The binder covers a patch of an N-acetyltransferase from Parvularculaceae made up of one face of a helix, the neighbouring strands and the loop at the start of the chain. Every structure here is a model, and every verdict on binding comes from calculation rather than experiment.

Target sequence: MNAPVIRPATNADCGKVRALIFAVLDEYGLEPAPKTTDSDLDDLEGFYAGGMFDVIETPEGDIIGTVGLWPLDGEGSEGAVELRKMYLKPGARGKGMGKLLLTHAIARARALGFTRIELQTNNVLEEALGLYGKFGFAPSARNEVERRCDQALALDL

Starting binder, an 86-residue minibinder: QREMTPEQIRELIMIFSRLLAGLAYREENGEDDFSDPEFKALLDEALSYFEPFGGTVVPTAKKYFSPEYFEKALNVIERYAERREQ

The two are predicted to dock like this:
Amino acid sequence: MNAPVIRPATNADCGKVRALIFAVLDEYGLEPAPKTTDSDLDDLEGFYAGGMFDVIETPEGDIIGTVGLWPLDGEGSEGAVELRKMYLKPGARGKGMGKLLLTHAIARARALGFTRIELQTNNVLEEALGLYGKFGFAPSARNEVERRCDQALALDL
Amino acid sequence: QREMTPEQIRELIMIFSRLLAGLAYREENGEDDFSDPEFKALLDEALSYFEPFGGTVVPTAKKYFSPEYFEKALNVIERYAERREQ
């Protein structure tokens, strides 16, 4: 039996990625926003240019995890990247995959030359919140938080 | 010794992450690290990829991975290399 792999997404993956992410949002009672917050899922290669969007793929070709790094621009954002769309299918959770995925994203952020990771999240995502805390993410003083989110966190690299 | 380019560093990170995924999967399923031919092929790929960089691989990887994960990946590579020589 073959282990899953982590690889960059291509736009051929957009449908499977969207399906995974929208299913996870539904599970937690969070609403998809395909024309705004989730419009990045229409063009993974283009939207995440300068950063990354990577997936965990099974040997059967199923996508079971996602993570994106989107370069922040604007005043006060020099060297910052936003961690976006870090999700795992339920069957992949609690097996070290979340810790691995976040470890991977941090490694990629450092290699891309970023010095800080920012993210927005929601308290209902309890597993992710626990993981961010273990990695040393701390509250961020962001002015705005997306409708689907209730807090912002950051990690200095 | 040869320094790694940004693309080579990206590939190093992808290889380490794939090794770590394989280790987590095998630990969860109670499998020996070297019983899976495809995991062994990944270990062979890693050794072949790292060979031109020699002693640069370890210091480079330390910049990007936590000590826990770096040591896990290094340990499995070293154990595999020793077994392969026997």

At each step a script introduces mutations into the parent sequence, the best design so far, and the variant is compared with it. Only an improvement replaces the parent sequence.

Q: What does I13V+E28D+E38D do?

A: Predicted affinity is about the same, so the parent sequence stays. All three side chains get shorter. Val13, in the binder's first helix, still rests on target Ala107 and Arg108, and Asp38 keeps the hydrogen bond to target Asn2. Asp28 loses the salt bridge to target Lys95, while binder Ile9 gains contact with target Ala111.

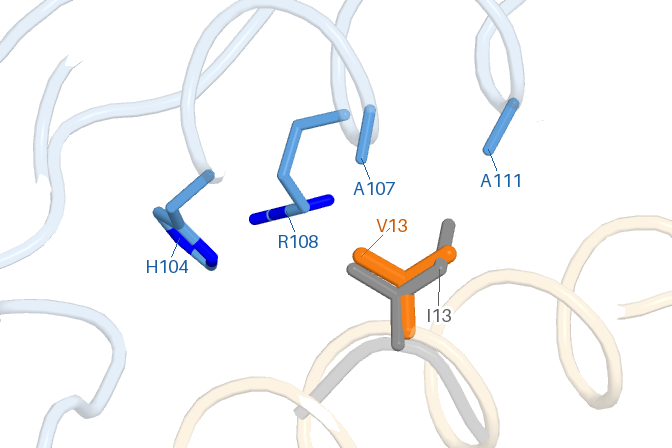
I13V beside target His104, Ala107, Arg108 and Ala111, with the old side chain gray, the new one orange and target residues blue. The close-ups each come from a single predicted structure, whose polar contacts are dashed; a bond that most other predictions lack is treated as absent in the text.

Q: How does D36Q+Y64I+F65Y fare?

A: It is inferior by the score. Tyr64, in the third helix, lies across target Ala107, Arg110 and Ala111, whereas isoleucine reaches only Ala107. Tyr65 loses the contact Phe65 makes with target Thr103, and position 36 stays marginal. Reduced coverage of the target helix is a plausible cause.

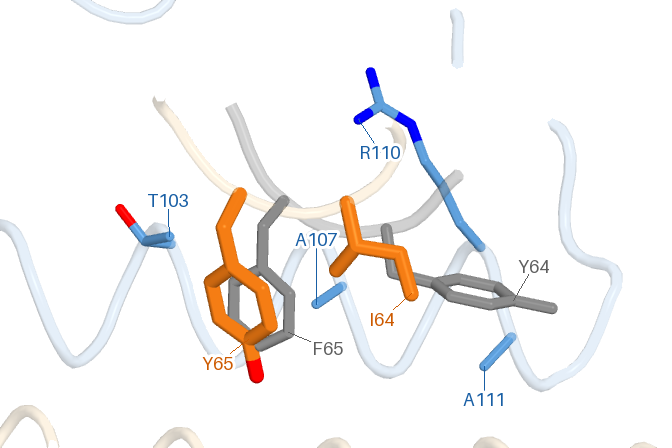
Y64I and F65Y near target Thr103, Ala107, Arg110 and Ala111.

Q: What follows from F50M+Y69N?

A: Predicted affinity is far lower, and no reliable complex emerges. Tyr69, in the fourth helix, lies against target Lys99 and Thr103, a surface that small, polar asparagine would struggle to cover. Phe50 has no stable target contact, but replacing it could disturb the binder's fold.

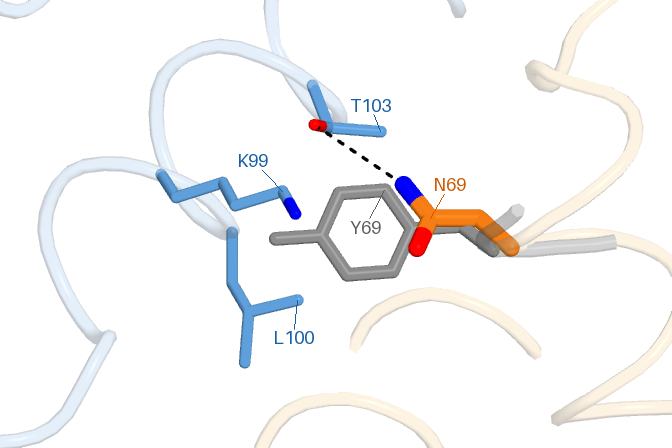
Y69N near target Lys99, Leu100 and Thr103.

Q: And D36N+F65D?

A: This is a much poorer predicted binder, whose placement is uncertain. Binder Asp36 only grazes target Met1 and Asn2, but Phe65 sits on target Thr103 and Ala107. Putting a charge against those uncharged residues is the likelier problem.

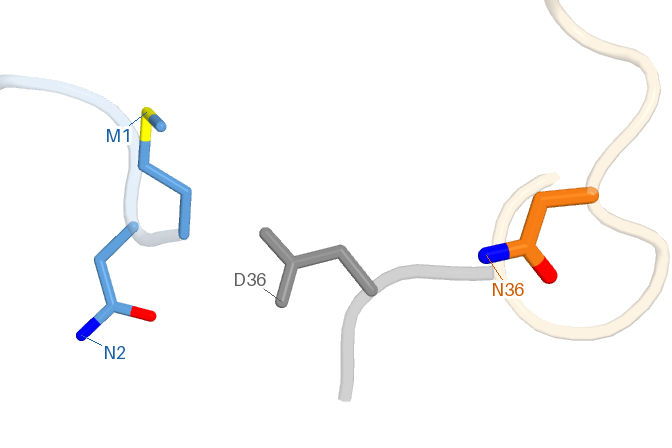
D36N near target Met1 and Asn2, with the variant laid onto the earlier design's pose.

Q: What happens with R10F+E28Q+E68M?

A: The variant is far inferior by the score and finds no dependable pose. Phenylalanine removes the like-charge pairing of binder Arg10 with target Arg108, but adds a rigid ring. Glu28 and Glu68 also give up their salt bridges to target Lys95 and Lys99. Any of these could contribute.

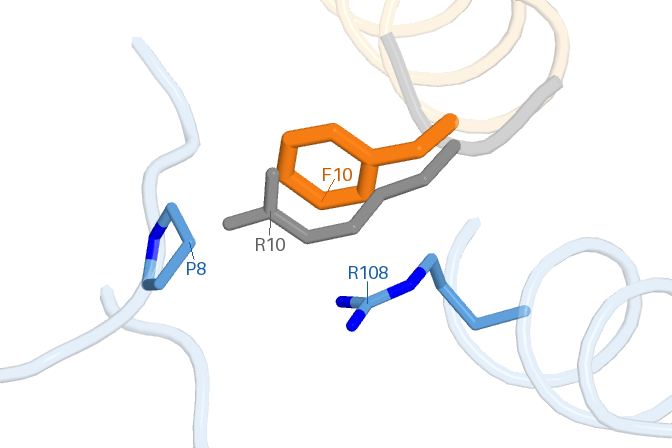
R10F near target Pro8 and Arg108.

Q: How does R10W+L20V compare?

A: Predicted affinity is much lower, with no trustworthy docking. Tryptophan may crowd target Arg108, and valine may be too short to replace binder Leu20 against target Leu100.

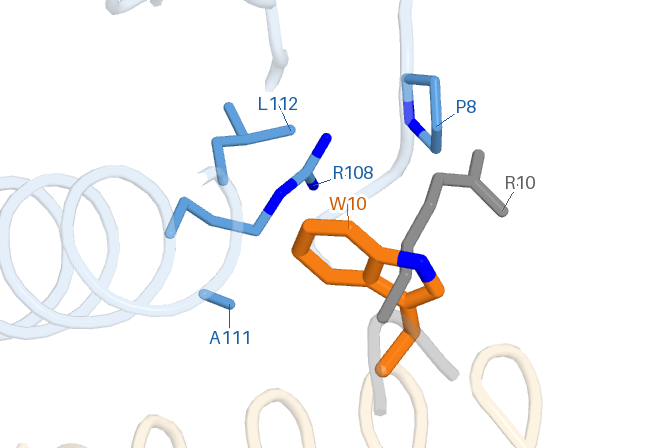
R10W near target Pro8, Arg108, Ala111 and Leu112.

Q: What comes of R10Q+Y25F?

A: It is a better predicted binder and becomes the parent sequence. Neutral Gln10 hydrogen-bonds to target Arg108 and touches Leu112, replacing a likely repulsion with an attraction. Phe25, lacking tyrosine's hydroxyl, stays on target Ala3 and Pro4 and trades Met1 for Met97. Either mutation could be responsible.

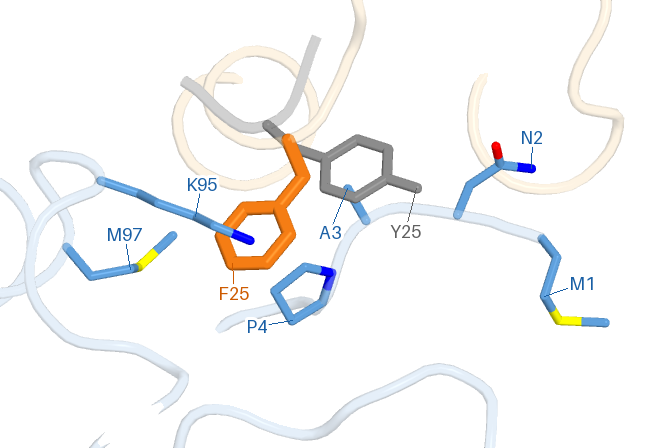
Y25F among target Met1, Asn2, Ala3, Pro4, Lys95 and Met97.

Q: What is the effect of Q10V+S17Q+F25L?

A: Predicted affinity is far lower, and the model cannot settle on a complex. Valine cannot make Gln10's hydrogen bond to target Arg108. Glutamine may be too long where Ser17 bonds to target His104, and leucine offers less surface than Phe25 to target Pro4 and its neighbours.

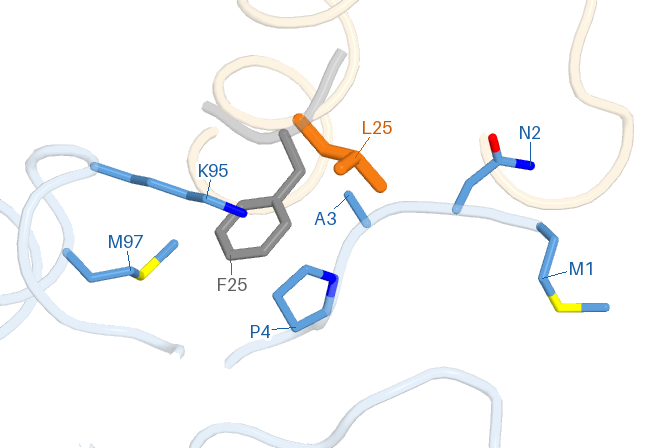
F25L near target Ala3, Pro4 and Met97, with the variant laid onto the earlier design's pose.

Q: What about E28N+E38R?

A: It is superior by the score, and both mutations are carried forward. In the current parent sequence, neither glutamate holds a lasting target contact. Asn28, in the first helix, hydrogen-bonds to the backbone of target Lys95, and Arg38, in the second, reaches target Asn2 and Pro59. Two idle positions now engage, which probably explains the gain.

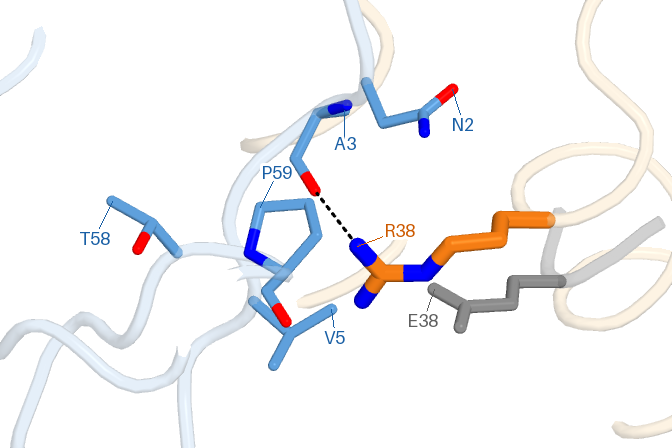
E38R near target Asn2, Ala3, Val5, Thr58 and Pro59.

Q: Where does R18M+N28Q+Y64F lead?

A: To a poorer predicted binder. Met18 adds target Ile6 to Arg18's contact with Val5, and Phe64 keeps tyrosine's partners. The longer Gln28 still touches target Lys95 but misses its backbone, and binder Phe25 slips off target Ala3. The lost hydrogen bond is a reasonable suspect.

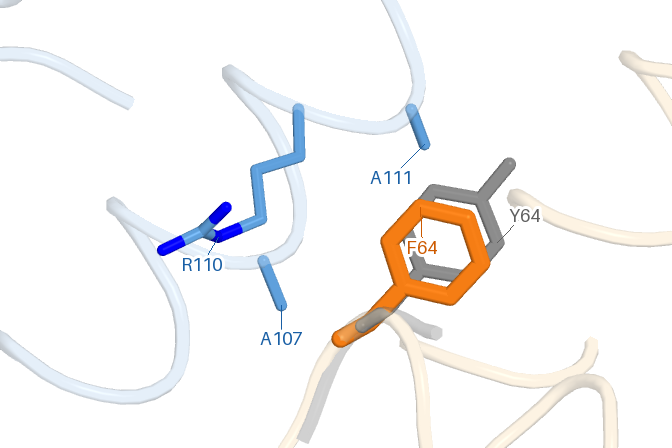
Y64F against target Ala107, Arg110 and Ala111.

Q: How does I9F+Q10H turn out?

A: It is far inferior by the score, with no credible binding mode. Binder Ile9 only brushes target Ala111, while Gln10 bonds to target Arg108. Adjacent rings may be too bulky here, and histidine may not reproduce glutamine's bonding geometry.

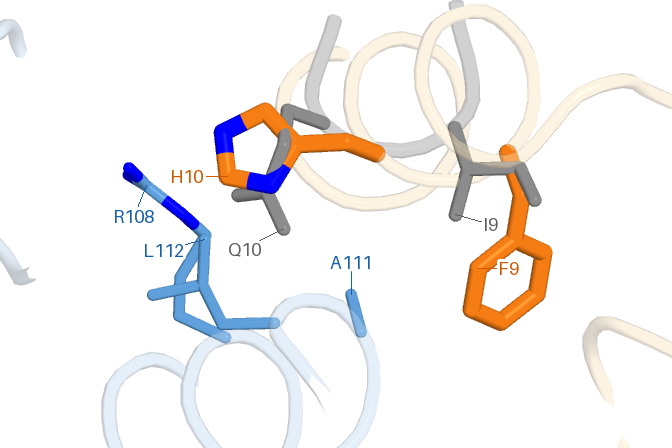
Q10H and I9F near target Arg108, Ala111 and Leu112.

Q: What does R38G+E68K change?

A: Predicted affinity is lower. Gly38 lacks a side chain to reach target Pro59 and scarcely meets Asn2. Lys68 replaces the salt bridge to target Lys99 with a like charge that makes no lasting contact. Binder Asn28 also lets go of target Lys95, so the losses are spread out.

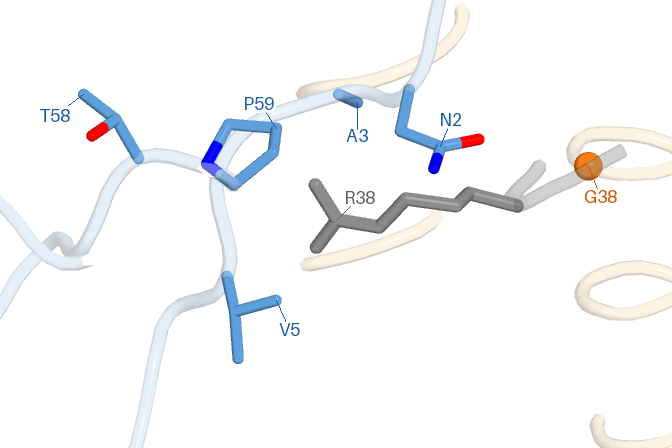
R38G near target Asn2, Ala3, Val5, Thr58 and Pro59.

Q: And Q1D+Q10L?

A: The result is a poorer predicted binder. Binder position 1 has no stable contact either way. Leu10 leans on target Arg108 but loses the hydrogen bond and the contact with Leu112, suggesting that glutamine offers more than neutrality.

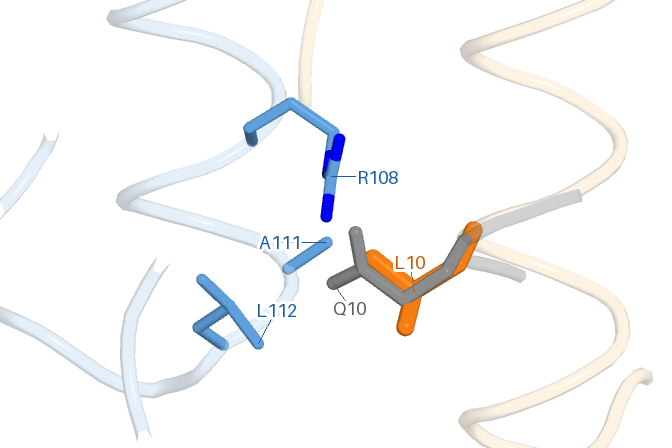
Q10L near target Arg108, Ala111 and Leu112.

Q: What results from L19I+A21I?

A: Predicted affinity is far higher, and this becomes the parent sequence. Ala21, in the first helix, hardly reaches a hydrophobic hollow, where Ile21 now nestles against target Pro4, Ile6 and Met97. Binder Arg18 also gains a hydrogen bond to the backbone of target Ile6. Filling the hollow is the likely benefit, although Ile19, without target contacts, could act indirectly.

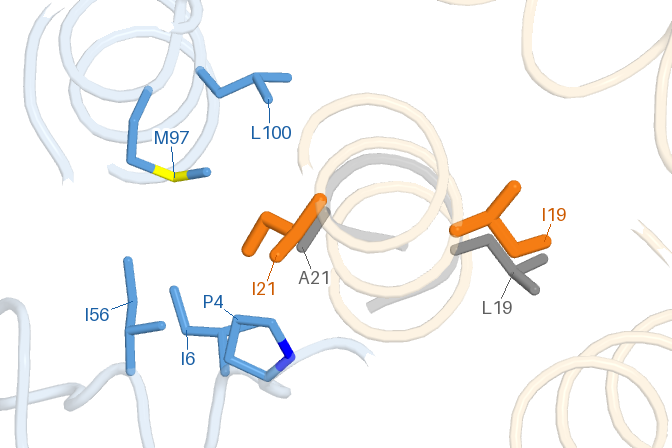
A21I and L19I near target Pro4, Ile6, Ile56, Met97 and Leu100.

Q: How does R18M+E68L do?

A: It is inferior by the score. Met18 touches target Val5 and Ile6 but gives up arginine's hydrogen bond to the backbone. Leu68 forfeits the salt bridge to target Lys99. The added nonpolar contact apparently does not repay these polar losses.

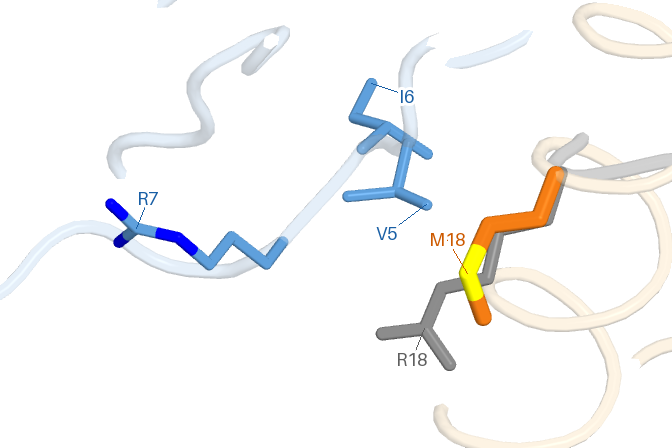
R18M near target Val5, Ile6 and Arg7.

Q: What happens with M14I+R26H+D33P?

A: It is a better predicted binder, and all three mutations are kept. Ile14 retains target Pro8 and exchanges Ile6 and His104 for Arg108. His26 skims target Met1 and Ala3, while binder Asn29 and Glu31 gain contact with Met1. Pro33 has no steady partner but may stiffen its loop. The contacts do not single out a cause.

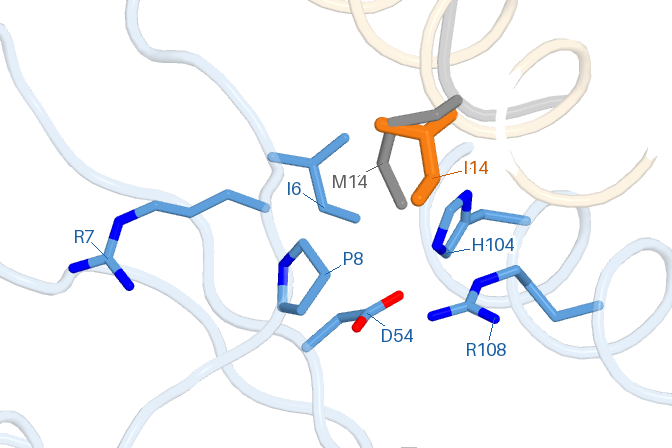
M14I near target Ile6, Pro8, His104 and Arg108.

Q: What is the effect of T5S+S17T+A24Q?

A: Predicted affinity is essentially unchanged, so the parent sequence stays. Thr17 preserves the hydrogen bond to target His104 and adds Ile6. Gln24 reaches target Gly96, Met97 and Leu100, which alanine largely misses, while binder Ile21 shifts from target Leu100 to Ile56. Position 5 remains uninvolved. More contacts need not mean a better score.

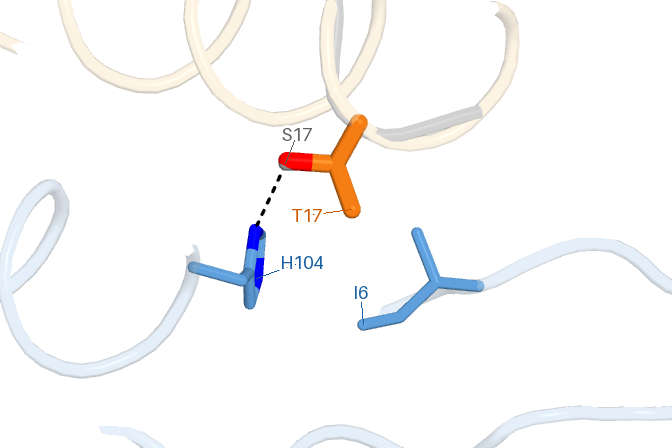
S17T near target Ile6 and His104.

The best design overall carries R10Q+M14I+L19I+A21I+Y25F+R26H+E28N+D33P+E38R. It is far superior to the start by the score, and its interface is modelled with confidence.

Final sequence: QREMTPEQIQELIIIFSRILIGLAFHENNGEDPFSDPRFKALLDEALSYFEPFGGTVVPTAKKYFSPEYFEKALNVIERYAERREQ

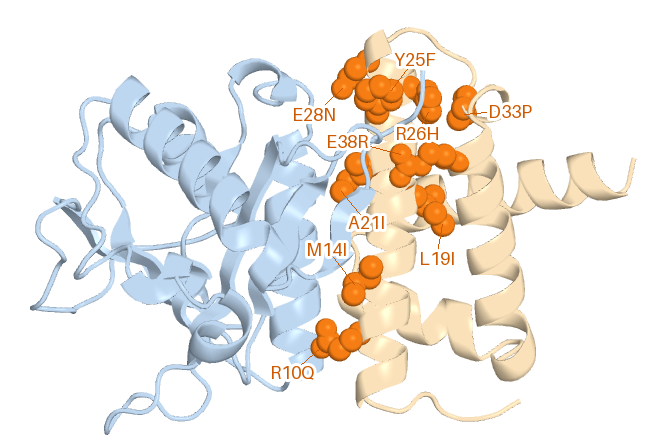
The final complex, with the target pale blue, the binder pale orange and side chains that differ from the start as orange spheres.

For this target, the predictions favor a first helix with a hydrophobic centre: Ile21 in the hollow formed by target Pro4, Ile6, Met97 and Leu100, Leu20 on Leu100, and Phe25 over the target's first residues. Ile13 and Ile14 extend the packing toward target Arg108. Polar partners surround this centre: Gln10 for target Arg108, a small hydroxyl side chain at 17 for His104, and Arg18 and Asn28 for the backbones of target Ile6 and Lys95.

Elsewhere they favor aromatic side chains at binder positions 64, 65 and 69 along the target helix, Glu68 opposite target Lys99, and a long side chain such as Arg38 reaching target Pro59. They disfavor rings or purely nonpolar residues at binder position 10, methionine at 18, loss of the negative charge at 68, and small polar replacements at 65 or 69. Because mutations come in groups, each of these preferences is an inference.